The target is acylphosphatase from Chloroflexus aurantiacus, a small enzyme that hydrolyzes acyl phosphates.

Target sequence: MDLVRAHVFISGRVQGVSFRAYTRDRAREAQVKGWVRNLSDGRVEAVFEGTRPAVQKLISWCYSGPSQAQVERVEVHWEEPTGKEGIFTIVW

The binder is an antibody Fv with this starting sequence: VH: QVQLVQSGAEVKKPGASVKVSCKASGYTSTYIFIEWVRQAPRQGLEWMGEISPSEGLPRLNQKFKDRVTMTRDTSTSTVYMELSSLRSEDTAVYYCARMYFFPDYNYWGQGTLVTVSS VL: DIVMTQTPLSLSVTPGQPASISCRSSQSLVLIEGFTLLYWYLHKPGQPPQLLIYEGSNRHSGVPDRFSGSGSGTDFTLKISRVEAEDVGVYYCMQFLRSPYTFGGGTKVEIK

Structure prediction before any mutation:
Amino acid sequence: MDLVRAHVFISGRVQGVSFRAYTRDRAREAQVKGWVRNLSDGRVEAVFEGTRPAVQKLISWCYSGPSQAQVERVEVHWEEPTGKEGIFTIVW
Amino acid sequence: QVQLVQSGAEVKKPGASVKVSCKASGYTSTYIFIEWVRQAPRQGLEWMGEISPSEGLPRLNQKFKDRVTMTRDTSTSTVYMELSSLRSEDTAVYYCARMYFFPDYNYWGQGTLVTVSS
Amino acid sequence: DIVMTQTPLSLSVTPGQPASISCRSSQSLVLIEGFTLLYWYLHKPGQPPQLLIYEGSNRHSGVPDRFSGSGSGTDFTLKISRVEAEDVGVYYCMQFLRSPYTFGGGTKVEIK
């Protein structure tokens, strides 16, 4: 199984709706490593590093988000995996 | 190895509430989402919502958002779904399940029949 | 919401004959690089739904190879190459791409 890394930006009504907490829980369920944070421009930014099926499923979930989210756009940038991400966390 | 065991059948009157429990056993991760799905006799399967494992954050089908509460008790590995303001059309078998992420972990509870009758 | 439309509503099948069930979604269920969030379940009375096919075409563990899933984008098919008595029940397609997750209306399969 190849290790993959996705760098993701999520736009819409995505802050203040528990997006980060839900993302962390989904990532840990999938055994995907990385992090998630709010950006000052109103987006949510995440890095997912894990198996391709697991990362793709997380990206799929990002199109929905938690109940109060209204996701307008998900940008996905594939990067070289680092092998150095820890257990998935919320960062500042 | 993981089992989801639900509470027993219930008979309720219109306007009442029902709370169905779903207990996980086995050494599954505390990071599993639990889905709730119902099947009414004349209707198909209907997803009601899900609850996150660590934060207890529900994601609800908007059809039910004002009548459904989902909670969890991590100390007992149990999740709950409460449906209020019951109507006769809420008569259904209610299932808890882990349906999604890894098919090797697709587990369903045995179902809980809720009958709403006047 | 993503609407899932199944046809036919019911099938009455002679044992050993093939069956084919169609599912159409109101939006593409294909995510990046062909990853498809379409699932097939069989629901027999008195039992929980059973996962048959996950992610478009993959058979779940223990599902006989007479079951196959195919399709692309918005049009999907479940085929049973030779229907057996144990296959009786209601078949549902289901999308897991976007909340609320939705099922098709079901296809009841009966033995003639």
């Amino acid at each position: 199984m190849d290790l993959v890394r996705a760098h993701v930006f999520i736009s819409g009504r995505v802050q203040g709706v528990s997006f980060r907490a839900y993302t962390r829980d989904r990532a840990r369920e999938a055994q995907v490593k990385g992090w998630v944070r709010n950006l000052s421009d109103g987006r949510v930014e995440a890095v997912f590093e894990g198996t391709r099926p697991a990362v793709q499923k997380l990206i799929s979930w990002c199109y929905s988000g938690p109940s109060q989210a209204q996701v307008e756009r998900v940008e996905v940038h594939w990067e070289e995996p680092t092998g150095k991400e820890g257990i998935f966390t919320i960062v500042w | 190895q993981v089992q989801l065991v639900q509470s027993g059948a219930e008979v309720k009157k219109p306007g009442a509430s029902v709370k169905v429990s779903c207990k996980a056993s086995g050494y599954t991760s505390t990071y599993i989402f639990i889905e709730w799905v119902r099947q009414a006799p004349r209707q198909g399967l209907e997803w009601m919502g899900e609850i996150s494992p660590s934060e207890g954050l529900p994601r609800l089908n908007q059809k039910f958002k004002d009548r459904v509460t989902m909670t969890r008790d991590t100390s007992t590995s149990t999740v709950y779904m409460e449906l209020s303001s019951l109507r006769s059309e809420d008569t259904a078998v209610y299932y808890c399940a882990r349906m999604y992420f890894f098919p090797d972990y697709n587990y369903w509870g045995q179902g809980t029949l809720v009958t709403v009758s006047s | 919401d993503i609407v899932m439309t199944q046809t036919p509503l019911s099938l009455s099948v002679t044992p050993g004959q093939p069956a084919s069930i169609s599912c159409r979604s109101s939006q593409s269920l294909v995510l990046i690089e062909g990853f498809t969030l379409l699932y097939w379940y069989l629901h027999k009375p008195g039992q929980p739904p059973q996962l048959l096919i996950y992610e478009g075409s993959n058979r779940h563990s223990g599902v006989p190879d007479r079951f196959s899933g195919s399709g692309s984008g918005t049009d999907f098919t479940l085929k049973i190459s030779r229907v057996e008595a144990e296959d009786v029940g209601v078949y549902y397609c289901m999308q897991f791409l976007r909340s609320p997750y939705t099922f098709g209306g079901g296809t009841k399969v009966e033995i003639k």

The site on the target spans two helical stretches, Ala21 to Ala30 and Arg52 to Ser64, along with nearby loops and the strand residues Val76 and Trp78. Binder residues are labelled VH or VL, and numbered residues without a chain label belong to the target. Numbering is sequential along each chain. All structures and effects on binding described here are computed rather than measured. Each candidate is built on the best design so far, the incumbent, and compared with it.

## VH Tyr31Ser

VH Tyr31Ser is predicted to be harmless, with no gain either. The CDR-H1 tyrosine hydrogen-bonds to target Arg28 and lies against Arg28 and Glu29, whereas serine only grazes Glu29. The ring's contacts therefore seem dispensable. The starting design remains the incumbent.

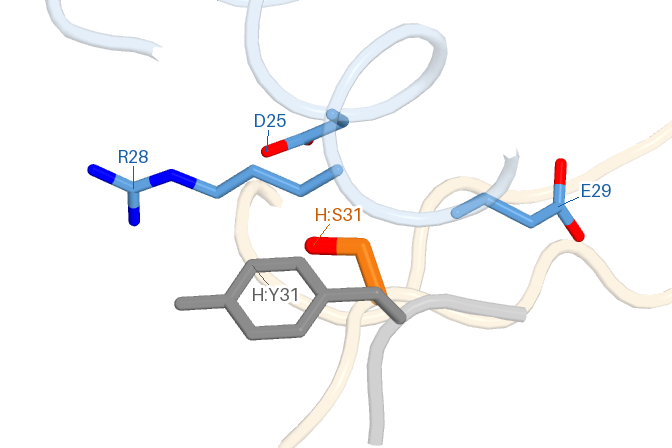
VH Tyr31Ser near target Asp25, Arg28 and Glu29, with the old side chain gray, the new one orange and target residues blue. These views use one predicted model apiece and draw its polar contacts as dashes; a bond that most other predictions lack is treated as absent in the text.

## VH Glu55Ser

With VH Glu55Ser, the Fv is predicted to bind better. This CDR-H2 position trades a salt bridge to target Arg24 and contact with Ala21 for a hydrogen bond to Asp25, while neighboring VH Ser54 loses its hydrogen bonds. A small neutral donor may suit the surroundings of Asp25 better than another carboxylate. This candidate becomes the incumbent.

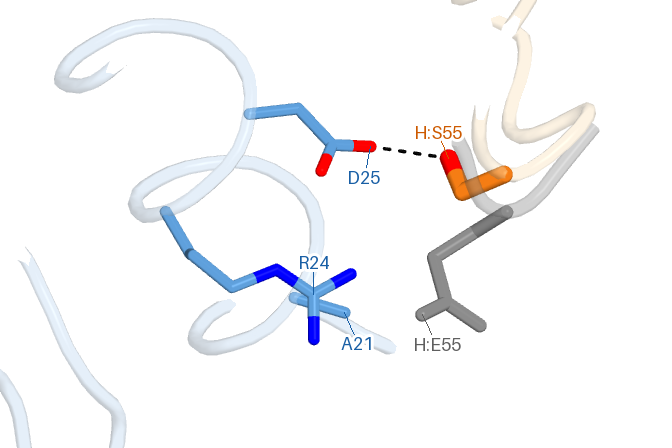
VH Glu55Ser with target Ala21, Arg24 and Asp25.

## VH Leu57Met + VH Arg59Ile

VH Leu57Met + VH Arg59Ile is predicted to bind far worse and is dropped. In CDR-H2, methionine keeps contact with target Tyr22 but loses Ala21. Isoleucine still meets Tyr22 and Pro66 but cannot make arginine's hydrogen bond to the Gly65 backbone. The salt bridge from VL Glu33 to Arg52 also disappears. Removing a positive charge near Arg26 apparently does not compensate, though neither substitution can be blamed alone.

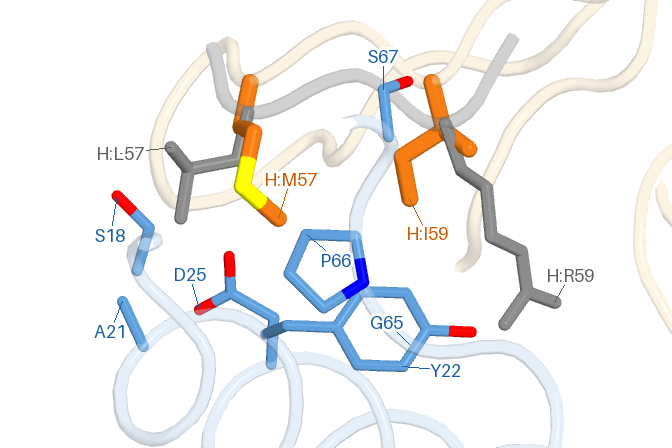
VH Leu57Met + VH Arg59Ile among target residues including Ala21, Tyr22, Gly65 and Pro66.

## VH Phe33Trp

VH Phe33Trp is predicted to be very harmful. The CDR-H1 phenylalanine nestles among target Tyr22, Asp25, Arg26 and Glu29, with a backbone hydrogen bond to Glu29. With tryptophan, the complex cannot be modelled reliably. The larger ring probably overfills a close fit against the helix, and phenylalanine stays.

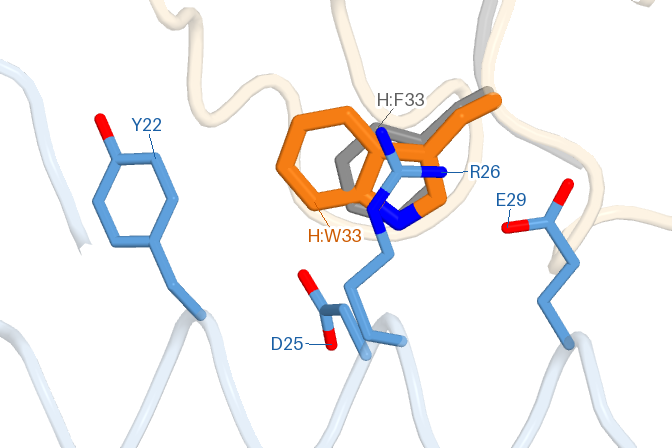
VH Phe33Trp against target Tyr22, Asp25, Arg26 and Glu29.

## VH Ile32Leu + VH Ser55Met

Combining VH Ile32Leu + VH Ser55Met gives a candidate predicted to bind much worse. In the incumbent, VH Ile32 of CDR-H1 brushes target Glu29 and VH Ser55 hydrogen-bonds to Asp25. Methionine lacks the hydroxyl for that bond, a plausible cause, but there is no dependable structure and the two effects cannot be separated. Neither is kept.

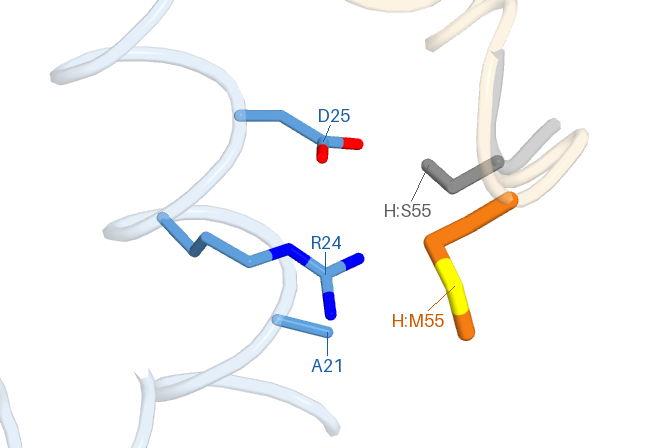
VH Ser55Met beside target Ala21, Arg24 and Asp25.

## VH Ile32His

VH Ile32His is predicted to leave binding about the same. Histidine rests against target Glu29 more fully than isoleucine does, but the closer contact brings no evident benefit. The position appears to tolerate a polar side chain, and the incumbent stands.

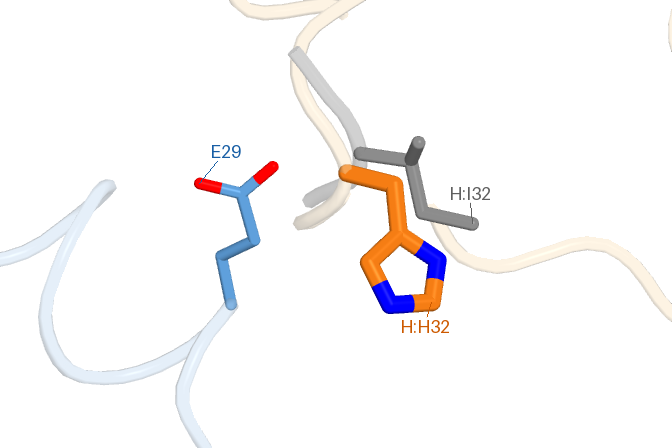
VH Ile32His next to target Glu29.

## VH Ser52Met + VL Tyr101Ile

Together, VH Ser52Met + VL Tyr101Ile are predicted to be very harmful and are discarded. The CDR-H2 serine sits against target Asp25 and hydrogen-bonds to it, while the CDR-L3 tyrosine only skims Trp61. The candidate has no trustworthy binding geometry. Methionine may crowd Asp25 while forfeiting the bond, but the VL substitution could also contribute.

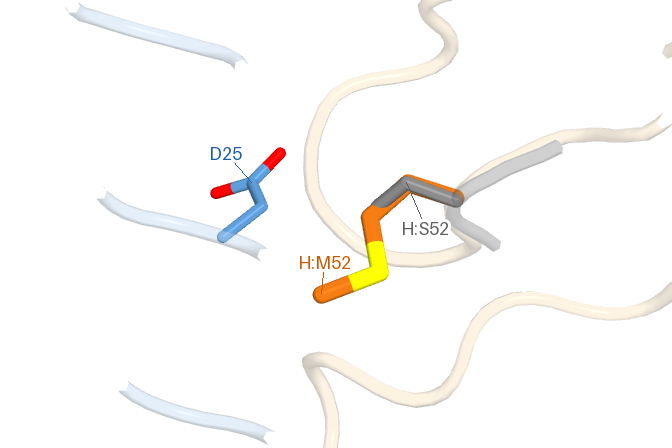
VH Ser52Met beside target Asp25.

## VH Arg98Trp

The VH Arg98Trp candidate is predicted to bind worse. This CDR-H3 arginine has no consistent target contact in the incumbent, while tryptophan hydrogen-bonds to Glu29, so the contacts do not explain the result. Lost charge or added bulk at the loop's base might matter. Arginine is retained.

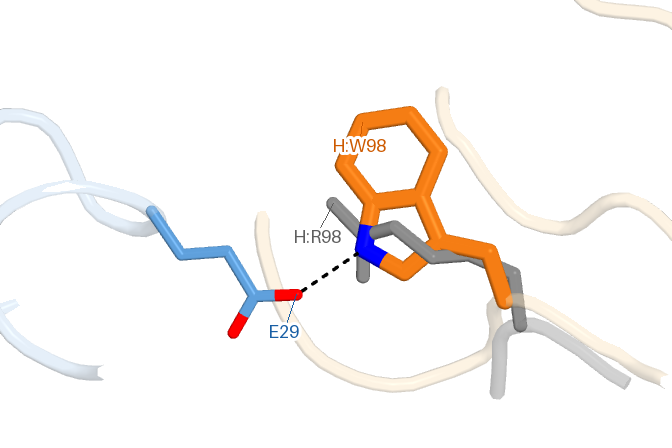
VH Arg98Trp near target Glu29.

## VL Arg98Asp

With VL Arg98Asp, the Fv is predicted to bind far worse. The CDR-L3 arginine hydrogen-bonds to the backbone of target Tyr63, and the aspartate version cannot be placed with confidence. A short carboxylate probably has neither the reach nor the donor groups to replace that bond. The incumbent stays.

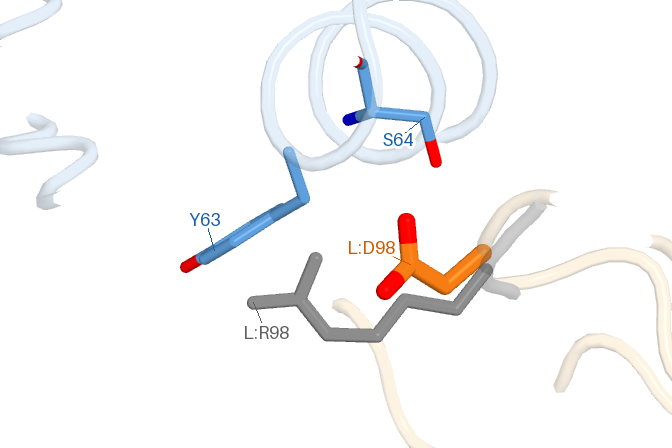
VL Arg98Asp laid onto the incumbent's pose near target Tyr63 and Ser64.

## VL Phe35Tyr

VL Phe35Tyr is predicted to be harmful and is not kept. The CDR-L1 phenylalanine lies across target Pro53, Gln56 and Lys57, while tyrosine retains only Gln56. Accommodating the extra hydroxyl may shift the ring away from the helix.

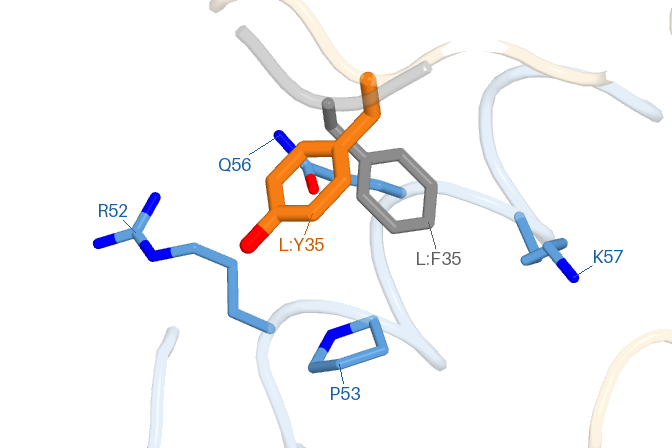
VL Phe35Tyr with target Arg52, Pro53, Gln56 and Lys57.

## VH Tyr31Phe + VL Ile32Asp

The pair VH Tyr31Phe + VL Ile32Asp is predicted to be very harmful and is dropped. The tyrosine rests on target Arg28 and Glu29, and the CDR-L1 isoleucine makes a backbone hydrogen bond to Gln56. The new contacts are uncertain. Since VH position 31 tolerates serine, suspicion falls on the added charge in VL, though this candidate does not isolate it.

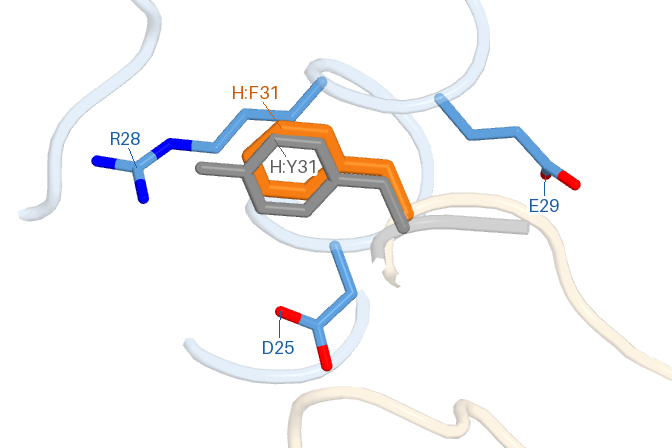
VH Tyr31Phe laid onto the incumbent's pose near target Asp25, Arg28 and Glu29.

## VL Phe96Glu

VL Phe96Glu is predicted to be helpful. The CDR-L3 phenylalanine makes no lasting target contact, whereas glutamate forms a salt bridge with Lys57. VL Tyr39 also gains a hydrogen bond to that lysine, as VH Phe101 loses contact with it. Polar partners seem to suit its charged tip. This candidate, which also carries VH Glu55Ser, becomes the incumbent.

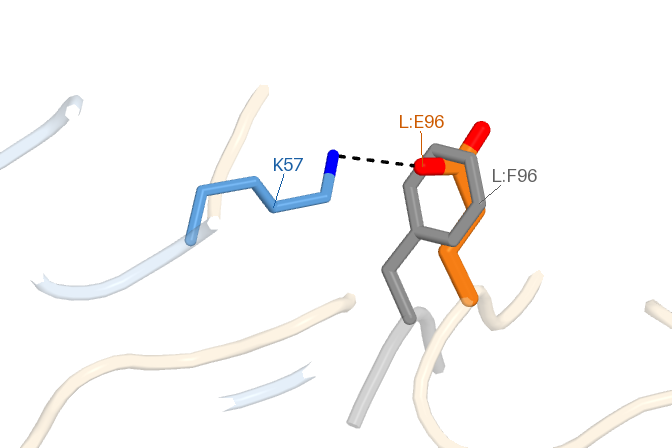
VL Phe96Glu beside target Lys57.

## VL Ile32Ser

The VL Ile32Ser candidate is predicted to bind much worse. In the current incumbent, isoleucine fits against target Ile59 and Trp78, while serine scarcely reaches Gln56 and Trp78. Several VH contacts also rearrange, but lost hydrophobic packing is the simplest explanation. Isoleucine stays.

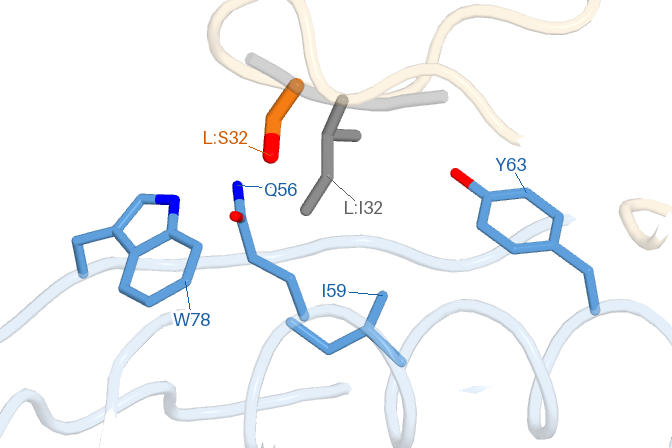
VL Ile32Ser among target Gln56, Ile59, Tyr63 and Trp78.

## VL Glu33Asp

VL Glu33Asp is predicted to be very harmful. The CDR-L1 glutamate forms a salt bridge with target Arg52 and both touches and hydrogen-bonds to Trp78. Aspartate has the same charge but merely grazes Gln56 and Trp78, probably because it is one methylene too short. Glutamate is retained.

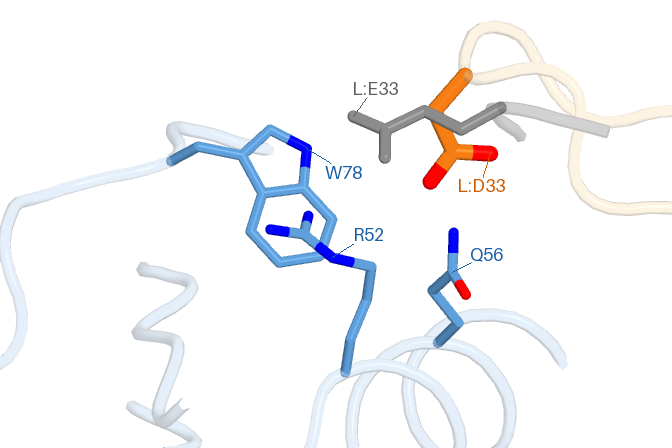
VL Glu33Asp with target Arg52, Gln56 and Trp78.

## VL Phe35Asn

With VL Phe35Asn, the Fv is predicted to bind far worse, and the incumbent stands. Phenylalanine covers target Gln56 and Lys57, while asparagine yields no reliable complex. Taken with the tyrosine result, this suggests a preference for a nonpolar ring here.

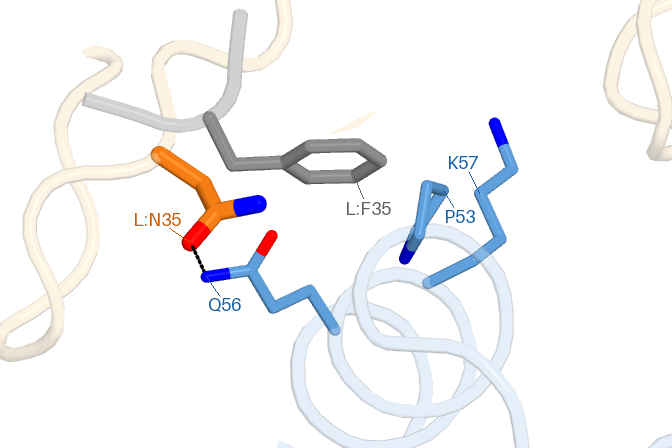
VL Phe35Asn near target Pro53, Gln56 and Lys57.

## VH Ser55Arg + VL Tyr39Phe

VH Ser55Arg + VL Tyr39Phe is predicted to bind much worse and is set aside. Arginine gives up serine's hydrogen bond to target Asp25 and finds no stable partner. In CDR-L1, phenylalanine lacks the hydroxyl that bonds to Lys57. New contacts elsewhere in CDR-H2 apparently do not offset these losses, and either substitution could be responsible.

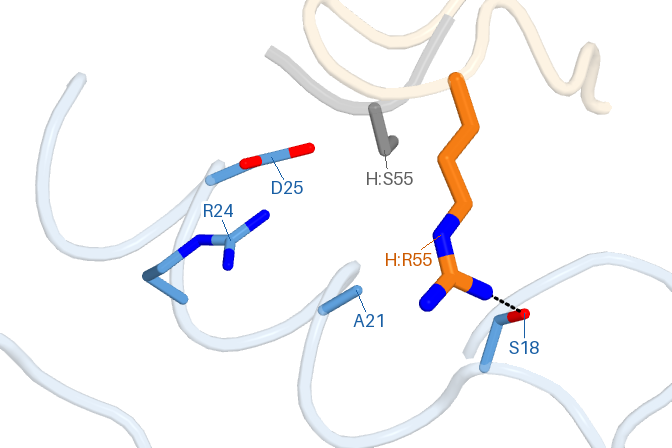
VH Ser55Arg near target Ser18, Ala21, Arg24 and Asp25.

## VL Leu37Thr

VL Leu37Thr is predicted to be harmful. The CDR-L1 leucine presses against target Lys57 and Ser60, while threonine only brushes Ser60. The salt bridge from VL Glu33 to Arg52 is lost too, hinting that leucine helps seat the loop. The incumbent is unchanged.

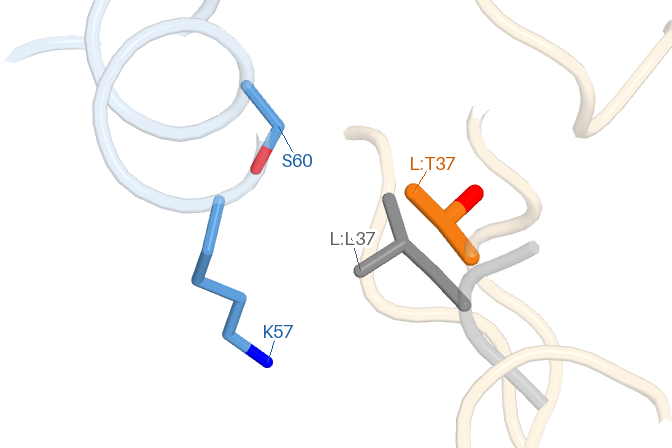
VL Leu37Thr beside target Lys57 and Ser60.

## VH Ile32Lys + VH Ser54Ala

The VH Ile32Lys + VH Ser54Ala candidate is predicted to bind better and becomes the incumbent. Lysine lies against target Glu29, which isoleucine hardly reaches, while alanine in CDR-H2 gives up serine's hydrogen bond to Asp25. Elsewhere, VH Glu35 gains a salt bridge to Arg26 and VH Tyr100 settles onto Glu29 and Ala30. VH Arg98 loses its salt bridge to Glu29 but also its closeness to the like charge of Arg26. The benefit may come from this wider rearrangement, and neither substitution can be credited alone.

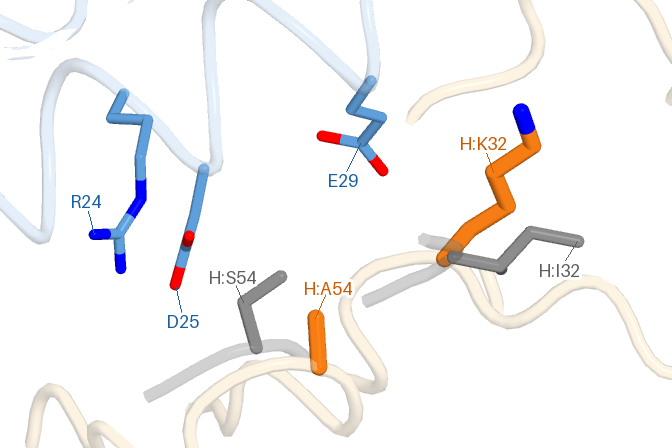
VH Ile32Lys + VH Ser54Ala with target Arg24, Asp25 and Glu29.

## What the target favors

The best design carries VH Ile32Lys + VH Ser54Ala + VH Glu55Ser + VL Phe96Glu. It is predicted to bind far better than the start, with a confidently modelled interface.

Final sequence: VH: QVQLVQSGAEVKKPGASVKVSCKASGYTSTYKFIEWVRQAPRQGLEWMGEISPASGLPRLNQKFKDRVTMTRDTSTSTVYMELSSLRSEDTAVYYCARMYFFPDYNYWGQGTLVTVSS VL: DIVMTQTPLSLSVTPGQPASISCRSSQSLVLIEGFTLLYWYLHKPGQPPQLLIYEGSNRHSGVPDRFSGSGSGTDFTLKISRVEAEDVGVYYCMQELRSPYTFGGGTKVEIK

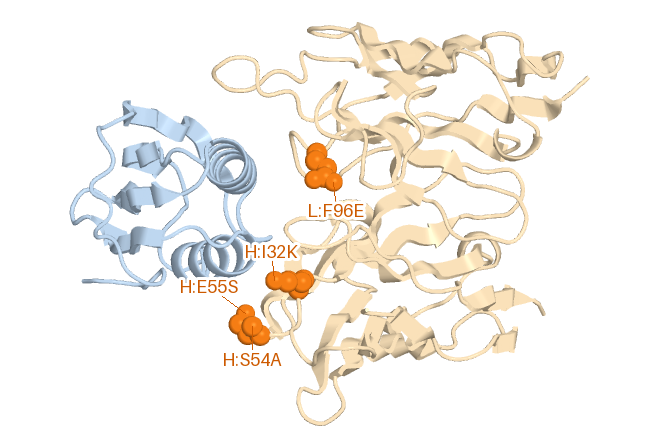
The final complex, with the target pale blue, the binder pale orange and side chains that differ from the start as orange spheres.

Along the first helix, the predictions favor phenylalanine at VH 33 and small hydrogen-bond donors at VH 55 and probably VH 52, facing Asp25. VH Glu35 and VH Glu50 pair with Arg26 in the final model, though neither is varied. VH 31 and VH 32 appear more tolerant.

Around the second helix and the strand, they favor an acid at VL 96 for Lys57, probably supported by the VL Tyr39 hydroxyl. They also favor nonpolar packing from VL Ile32, VL Phe35 and VL Leu37, and a glutamate at VL 33 long enough to reach Arg52 and Trp78.

The predictions argue against extra bulk at VH 33, smaller or more polar residues at the nonpolar CDR-L1 positions, and a shorter acid at VL 33. They also favor keeping the arginines at VH 98 and VL 98, even though neither makes a steady contact in the final model.